Engineer: The target is a tyrosine-specific protein phosphatase domain-containing protein from Oscillospiraceae: MNVSVLSRNDVYKIIVNGEFPKNTAVITFFDPPDGHSAGYQPVDYSDVTDDVFYVCIPDIDWDAFENDPEGIKAFFPQAGEAAEFILKVHDEGKDIICQCDYGQSRSAGCAMAILEYFEGNGKKIFEDHRYFPNQLVFGKILSALKQKQKDVAAFSP

The starting binder is a nanobody, numbered sequentially along its chain: QVQLQESGGGLVEAGGSLRLSCLGSGLTYGFGERGWFRQAPGKEREFVASIMKVGGWTNYADSVKGRFTISRDNAKNTVYLQMSSLKPEDTAVYYCAGLLSGGRTVWGQGTQVTVSS

Predicted complex (target, then binder):
């Protein structure tokens, strides 16, 4: 599985140029509607791939929470479904693009979790100075992947 | 108010050891990533070490690998830099840093480390 971290502009360029890679799934992070990002729309992948998982969460991390363990718990409620999507993509022998607006935080945290789970080398993303990986996204995806593996192992013959 | 405060700087002989501390305040759950930077006279500030909150991964500048160790105590909101086998070229003001959402960095005031030959 090849794992890529791309910005909104990067994926627009490859879609417009007809260069979107074959046999490739997308997990895409976009901002919820608010007064500052009203009208923001996720990238439309419908003409280039059928395997897209859309995640609508803000780009916030541990520092955004004050005495709010329920807020941390509720952040990224789709993490379990994202993990199922990632496992399905891997089992189908597909590559994955992790995409967010700037390609630096949410998508990097996601890519870091995928690389760590399958290859044990998620640290490569952390060491790359282009990225500021979102650590809540990283931790929630990685924990969800590990939990799904336990569920699959329980049904093993 | 989000703040970082370094302590533990001082004068030490070459080959000696020193432990720096960085206390964070103003964040219930602390920073996701904490780091140490240093600035020697007439030079630009340079990366020394960093540590993630999740996974506990560390990163080091090549010049300090094997001699310096970064660690964290999340219960105390404190990050440490254990410096060993100190050299005169380690002489600098050491700054603690914490990364906030959106890539903004909070800096401490700095603590002087002087390594005598």
């Amino acid at each position: 599985m090849n794992v890529s971290v791309l910005s909104r502009n990067d994926v627009y360029k490859i879609i417009v140029n007809g260069e979107f890679p074959k046999n490739t799934a997308v997990i895409t992070f976009f901002d919820p509607p608010d007064g500052h990002s009203a009208g923001y729309q996720p990238v439309d992948y419908s003409d280039v791939t059928d395997d897209v998982f859309y995640v609508c969460i803000p780009d916030i991390d541990w520092d955004a929470f004050e005495n709010d363990p329920e807020g941390i718990k509720a952040f990224f409620p789709q993490a379990g479904e994202a993990a199922e999507f990632i496992l399905k993509v891997h089992d189908e022998g597909k590559d994955i693009i992790c995409q967010c607006d700037y390609g630096q935080s949410r998508s990097a945290g996601c890519a870091m979790a995928i690389l760590e789970y399958f290859e044990g080398n998620g640290k490569k993303i952390f060491e790359d100075h282009r990225y500021f990986p979102n650590q809540l996204v990283f931790g929630k995806i990685l924990s969800a992947l590990k939990q799904k593996q336990k569920d699959v192992a329980a049904f093993s013959p | 108010q989000v703040q970082l405060q370094e302590s533990g700087g001082g004068l030490v002989e070459a080959g000696g050891s020193l432990r720096l501390s960085c206390l964070g305040s103003g964040l219930t759950y602390g920073f996701g990533e904490r780091g140490w930077f240093r600035q020697a006279p007439g030079k630009e500030r340079e990366f020394v070490a960093s540590i993630m909150k999740v996974g506990g991964w560390t990163n080091y500048a090549d010049s300090v690998k094997g001699r310096f160790t970064i660690s964290r105590d999340n219960a105390k909101n404190t990050v440490y830099l254990q410096m060993s086998s100190l050299k005169p070229e380690d002489t600098a003001v050491y700054y603690c840093a914490g990364l906030l959402s959106g890539g903004r960095t909070v800096w401490g005031q700095g603590t002087q480390v002087t390594v005598s030959s």

Where does it sit?

Analyst: Its CDR1 lies along the target's W62 to I72 stretch. CDR2 covers a helical patch including target M112, F126, Q135 and F138, while CDR3 reaches target I60, D61, D63 and F132. All structures and binding outcomes here are computer predictions, not measurements.

Engineer: Each trial is compared with the best design so far, the template. Does V54L/G55E make this binder stickier in the model?

Analyst: Yes, predicted to be far stickier, and it becomes the template. In CDR2, L54 keeps valine's contacts with target Q135 and F138 but loses W62. E55 rests against target F138, where glycine had no steady contact. Covering more of that ring may help, though neither swap can be credited alone.

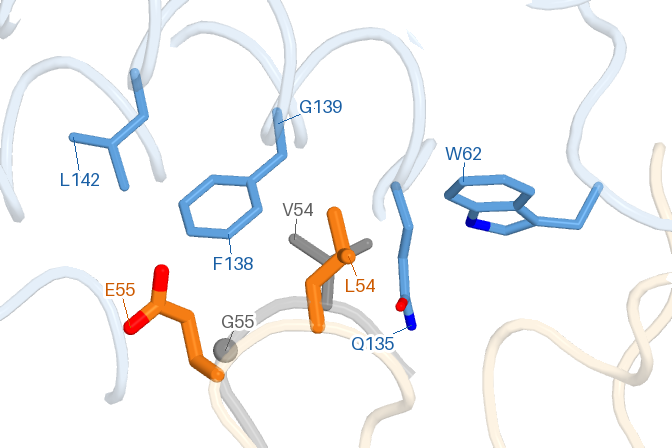
V54L/G55E near target W62, Q135 and F138, with old side chains gray, new ones orange and target residues blue. Only one of the repeated predictions is pictured each time, with dashes for its possible hydrogen bonds; a bond that most other predictions lack is treated as absent in the text.

Engineer: What's L27Y/T28S likely to do to binding?

Analyst: Likely diminish it sharply. In the template's CDR1, L27 touches target D63, and T28 meets E66 and hydrogen-bonds to N67's backbone. The variant has no reliable docked position, so contacts can't explain the loss.

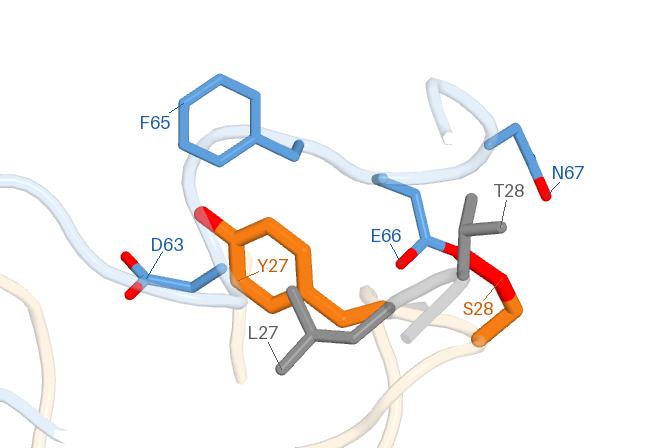
L27Y/T28S near target D63, E66 and N67.

Engineer: Suppose T58M/S101E were introduced. What would happen to binding?

Analyst: It would probably weaken greatly, and the complex can't be placed with confidence. The template's T58, in CDR2, bonds through its backbone to target K123, while S101, in CDR3, bonds to target D61 and D63. Glutamate could be repelled by those aspartates, but that is only an inference.

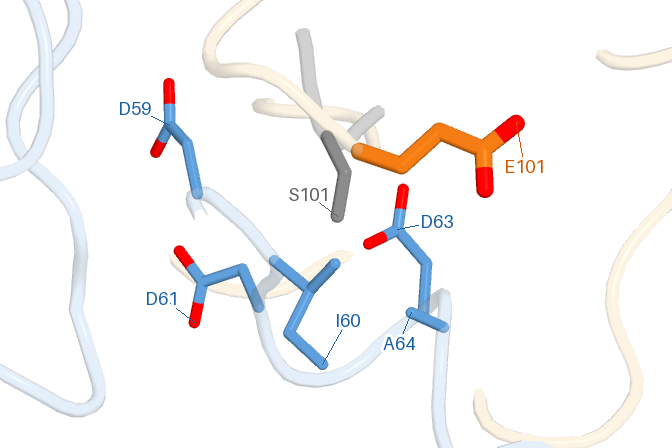
S101E near target I60, D61 and D63.

Engineer: Tell me what G32S/L54M does to predicted affinity.

Analyst: Raises it in the model, so both swaps carry forward. S32, in CDR1, keeps glycine's backbone bond to target Q135, nestles against that residue and adds a hydrogen bond to D61. The flexible M54 reaches target W62 while still touching Q135 and F138. This trial can't separate their contributions.

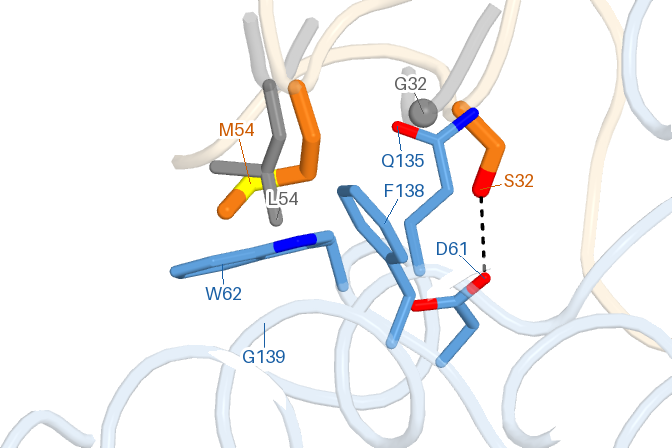
G32S/L54M near target D61, W62, Q135 and F138.

Engineer: Does T28L/S50M make the modelled binder stickier?

Analyst: No, predicted to be much less sticky. M50, in CDR2, presses on target F126, which serine only grazed. But L28 trades threonine's contacts with target E66 and N67 for one backbone bond to E66. Binder Y29 also loses its bond to target D68, and K53 its bond to Q135.

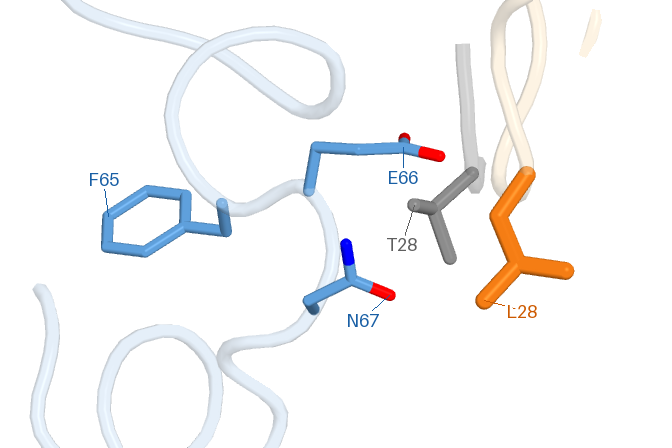
T28L near target F65, E66 and N67.

Engineer: What's T28L alone likely to do?

Analyst: Likely diminish binding sharply, even without S50M. Leucine has no hydroxyl, loses the bond to target N67 and only brushes E66. Binder L27 picks up E66, but Y29 again lets go of D68. Threonine seems to align CDR1 with this polar target loop.

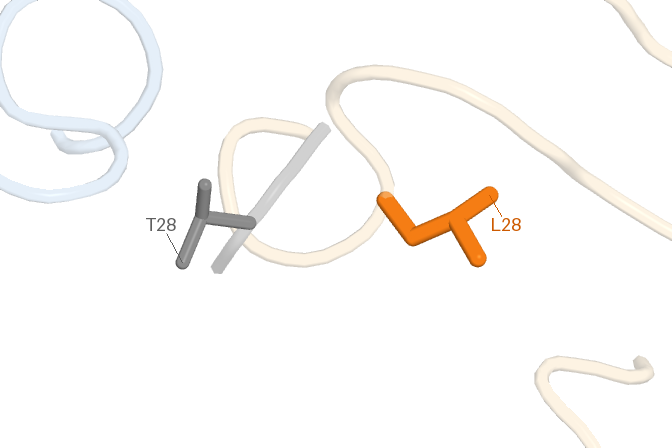
T28L, with the old binder laid onto the new pose and no target residue close enough to draw.

Engineer: Suppose E33T were introduced. What would happen?

Analyst: Binding would likely improve, and this becomes the template. T33, in CDR1, keeps glutamate's contact with target F126 and adds a hydrogen bond to Q135. A short, uncharged side chain with a hydroxyl plausibly suits a spot between an aromatic ring and an amide.

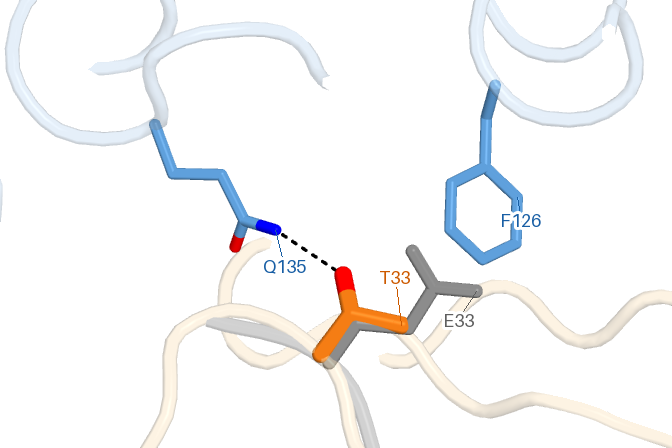
E33T near target F126 and Q135.

Engineer: Tell me what K53R/G103T does to computed affinity.

Analyst: Leaves it about unchanged in the model, so the template stays. In CDR2, arginine lies against target W62 and bonds through its backbone to Q135, as lysine does. In CDR3, T103 settles on target F132, which glycine hardly reached, without evident benefit.

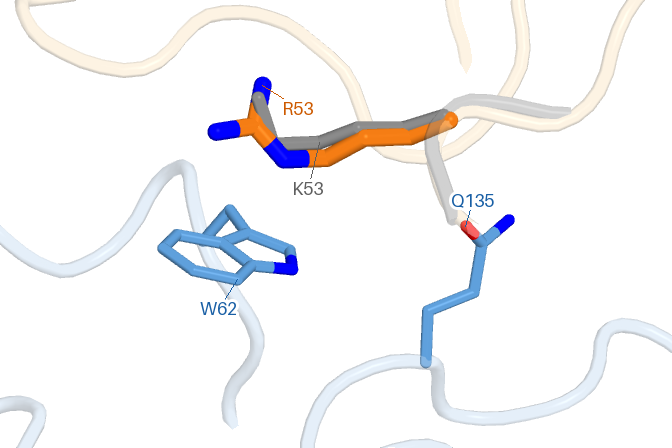
K53R near target W62 and Q135.

Engineer: Does M54L make it stickier in the prediction?

Analyst: No, predicted to be about equally sticky, and M54 stays. Leucine gives up target W62 but holds Q135 and F138. Either hydrophobic side chain seems adequate, which suggests G32S supplied the earlier gain from G32S/L54M.

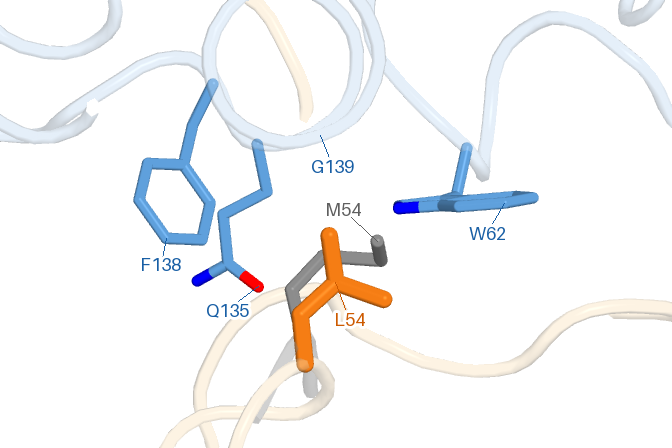
M54L near target W62, Q135 and F138.

Engineer: What's Y29N/L100F likely to do to binding?

Analyst: Likely diminish it greatly. Y29, in CDR1, lies against target W62, F65, N67 and I72 and bonds to D68's backbone. Asparagine bonds to the W62 and F65 backbones but stays packed only against W62, and binder T28 shifts from target N67 toward E66. F100, in CDR3, touches target D63 as leucine did. Losing the tyrosine ring is the likelier cause, though unproven.

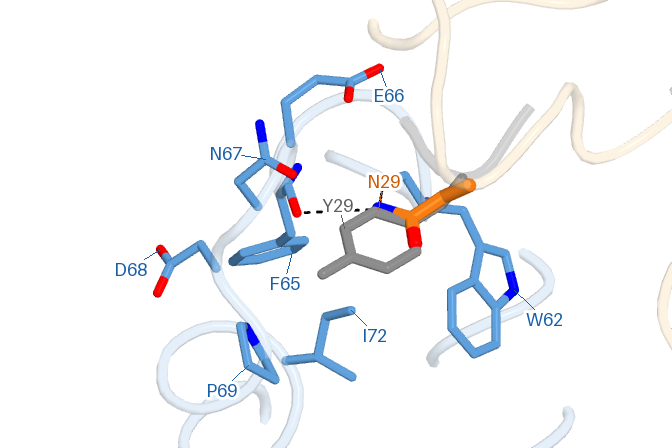
Y29N near target W62, F65, D68 and I72.

Engineer: Suppose M54Q/N59Y were introduced. What then?

Analyst: Binding would probably weaken a great deal, and the contacts don't show why. Q54 still meets target W62, Q135 and F138, and Y59, also in CDR2, still meets F126 and E127. A polar amide between aromatic rings could be costly, as could tyrosine's bulk.

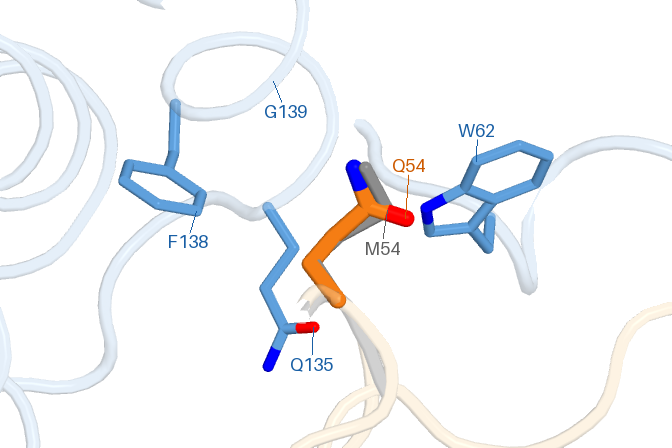
M54Q near target W62, Q135 and F138.

Engineer: Tell me what K53R/T105Q does to modelled affinity.

Analyst: Leaves the prediction essentially level, so neither swap is kept. R53 again reproduces lysine's contacts with target W62 and Q135, suggesting either long, basic side chain serves. Binder position 105, in CDR3, has no lasting target contact before or after.

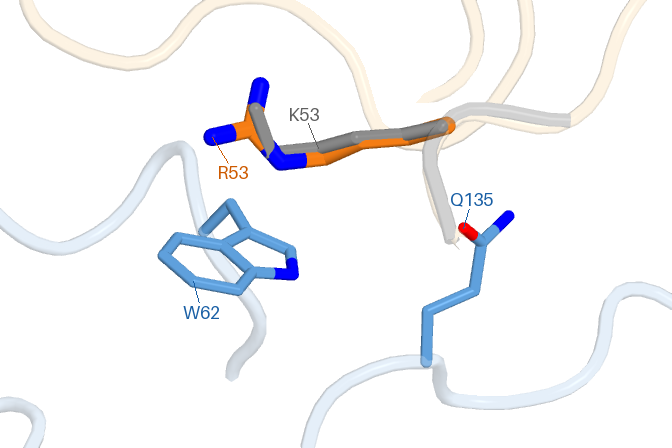
K53R beside target W62 and Q135.

Engineer: Does S32F/E55V make the modelled binder stickier?

Analyst: No, predicted to be far less sticky. F32 keeps the backbone bond to target Q135 and presses on D61, while V55 touches F138 as glutamate did. Binder T28 gains hydrogen bonds, but Y29 slips off target F65 and N67. The bulky ring may displace CDR1, although E55V could contribute too.

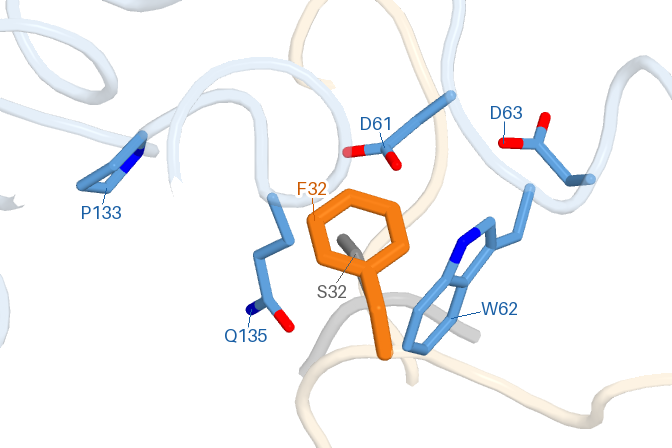
S32F near target D61, W62 and Q135.

Engineer: What's S101R likely to do to binding?

Analyst: Likely diminish it. Serine sits against target I60 and hydrogen-bonds to D63 and the backbone of D61. Arginine abandons these for contact with target D59, including a bond to its backbone. Positive charge might seem suited to this acidic stretch, but a short hydroxyl apparently fits better.

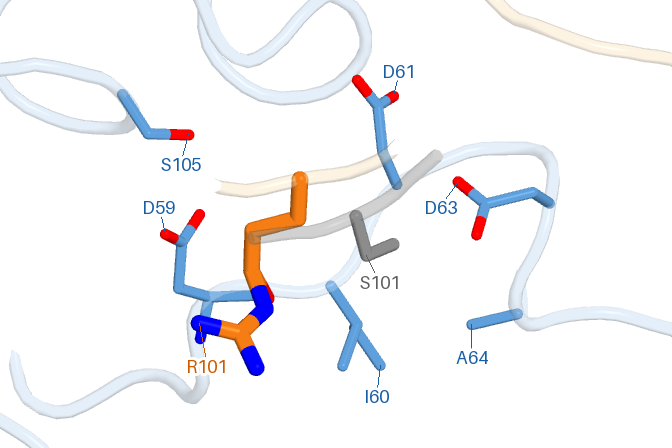
S101R near target D59, I60, D61 and D63.

Engineer: Suppose T33I/N59V were introduced. What would happen?

Analyst: Binding would probably weaken severely. I33 loses threonine's hold on target F126 and Q135, while V59 keeps asparagine's neighbours, F126 and E127. CDR1 forms new contacts, but binder S32 loses its bond to target Q135 and Y29 its bond to D68. The missing hydroxyl is a plausible cause, though N59V isn't cleared.

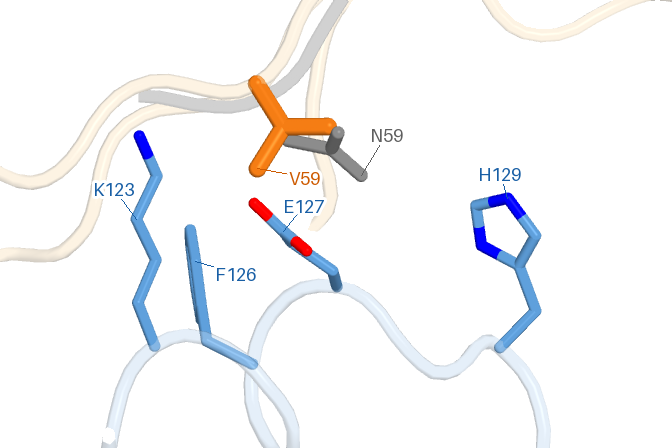
N59V near target F126, E127 and H129.

Engineer: Tell me what G103T alone does to predicted affinity.

Analyst: Leaves it much the same in the model, and the template stands. Threonine again turns a glancing touch on target F132 into closer contact, so extra contact there seems to add little.

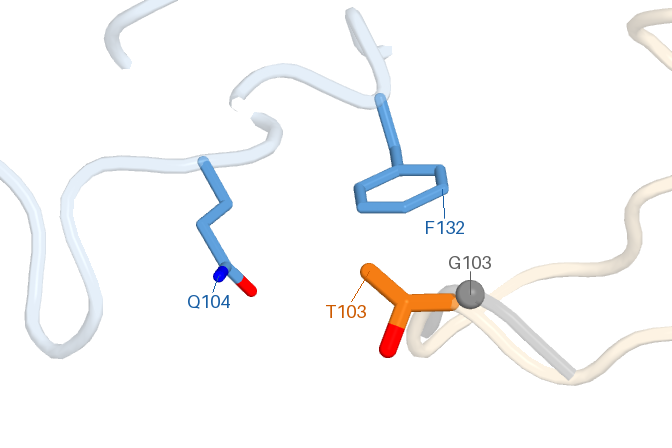
G103T near target Q104 and F132.

Engineer: Which design comes out best overall?

Analyst: The one carrying G32S/E33T/V54M/G55E, predicted to bind far better than the start, with a confidently modelled interface: QVQLQESGGGLVEAGGSLRLSCLGSGLTYGFSTRGWFRQAPGKEREFVASIMKMEGWTNYADSVKGRFTISRDNAKNTVYLQMSSLKPEDTAVYYCAGLLSGGRTVWGQGTQVTVSS

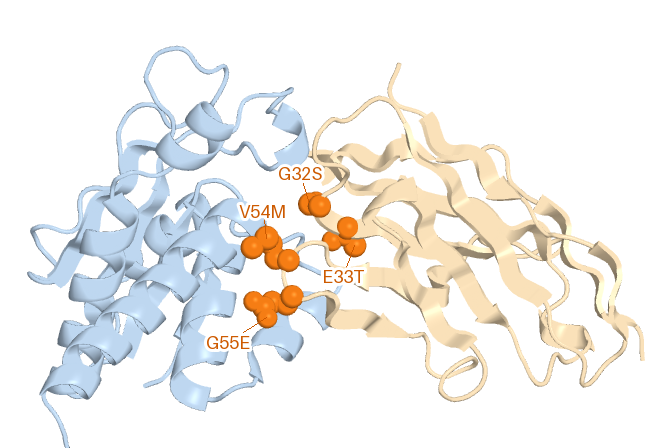
The whole final complex, with the target pale blue, the binder pale orange and side chains that differ from the start as orange spheres.

Engineer: So what does this target want from a binder?

Analyst: The predictions favor hydrogen bonds around target Q135, flanked by hydrophobic packing. Binder positions 32, 53 and 54 bond to Q135 through their backbones, and T33 adds another bond. Small hydroxyl side chains suit 32 and 33, methionine or leucine suits 54, and lysine or arginine suits 53. E55 adds cover on target F138. Binder M52 and W57 span target M112, F126 and F138, though neither is varied here.

Along the target's acidic stretch, the predictions favor threonine at binder 28, tyrosine at 29 and serine at 101. They argue against leucine at 28 and long, charged side chains at 101. On the weaker evidence of paired swaps, avoid bulk at 32, losing the ring at 29 or the hydroxyl at 33, a polar residue at 54, and replacing N59. Added contact that pulls Y29 from its seat repeatedly accompanies weaker predicted binding.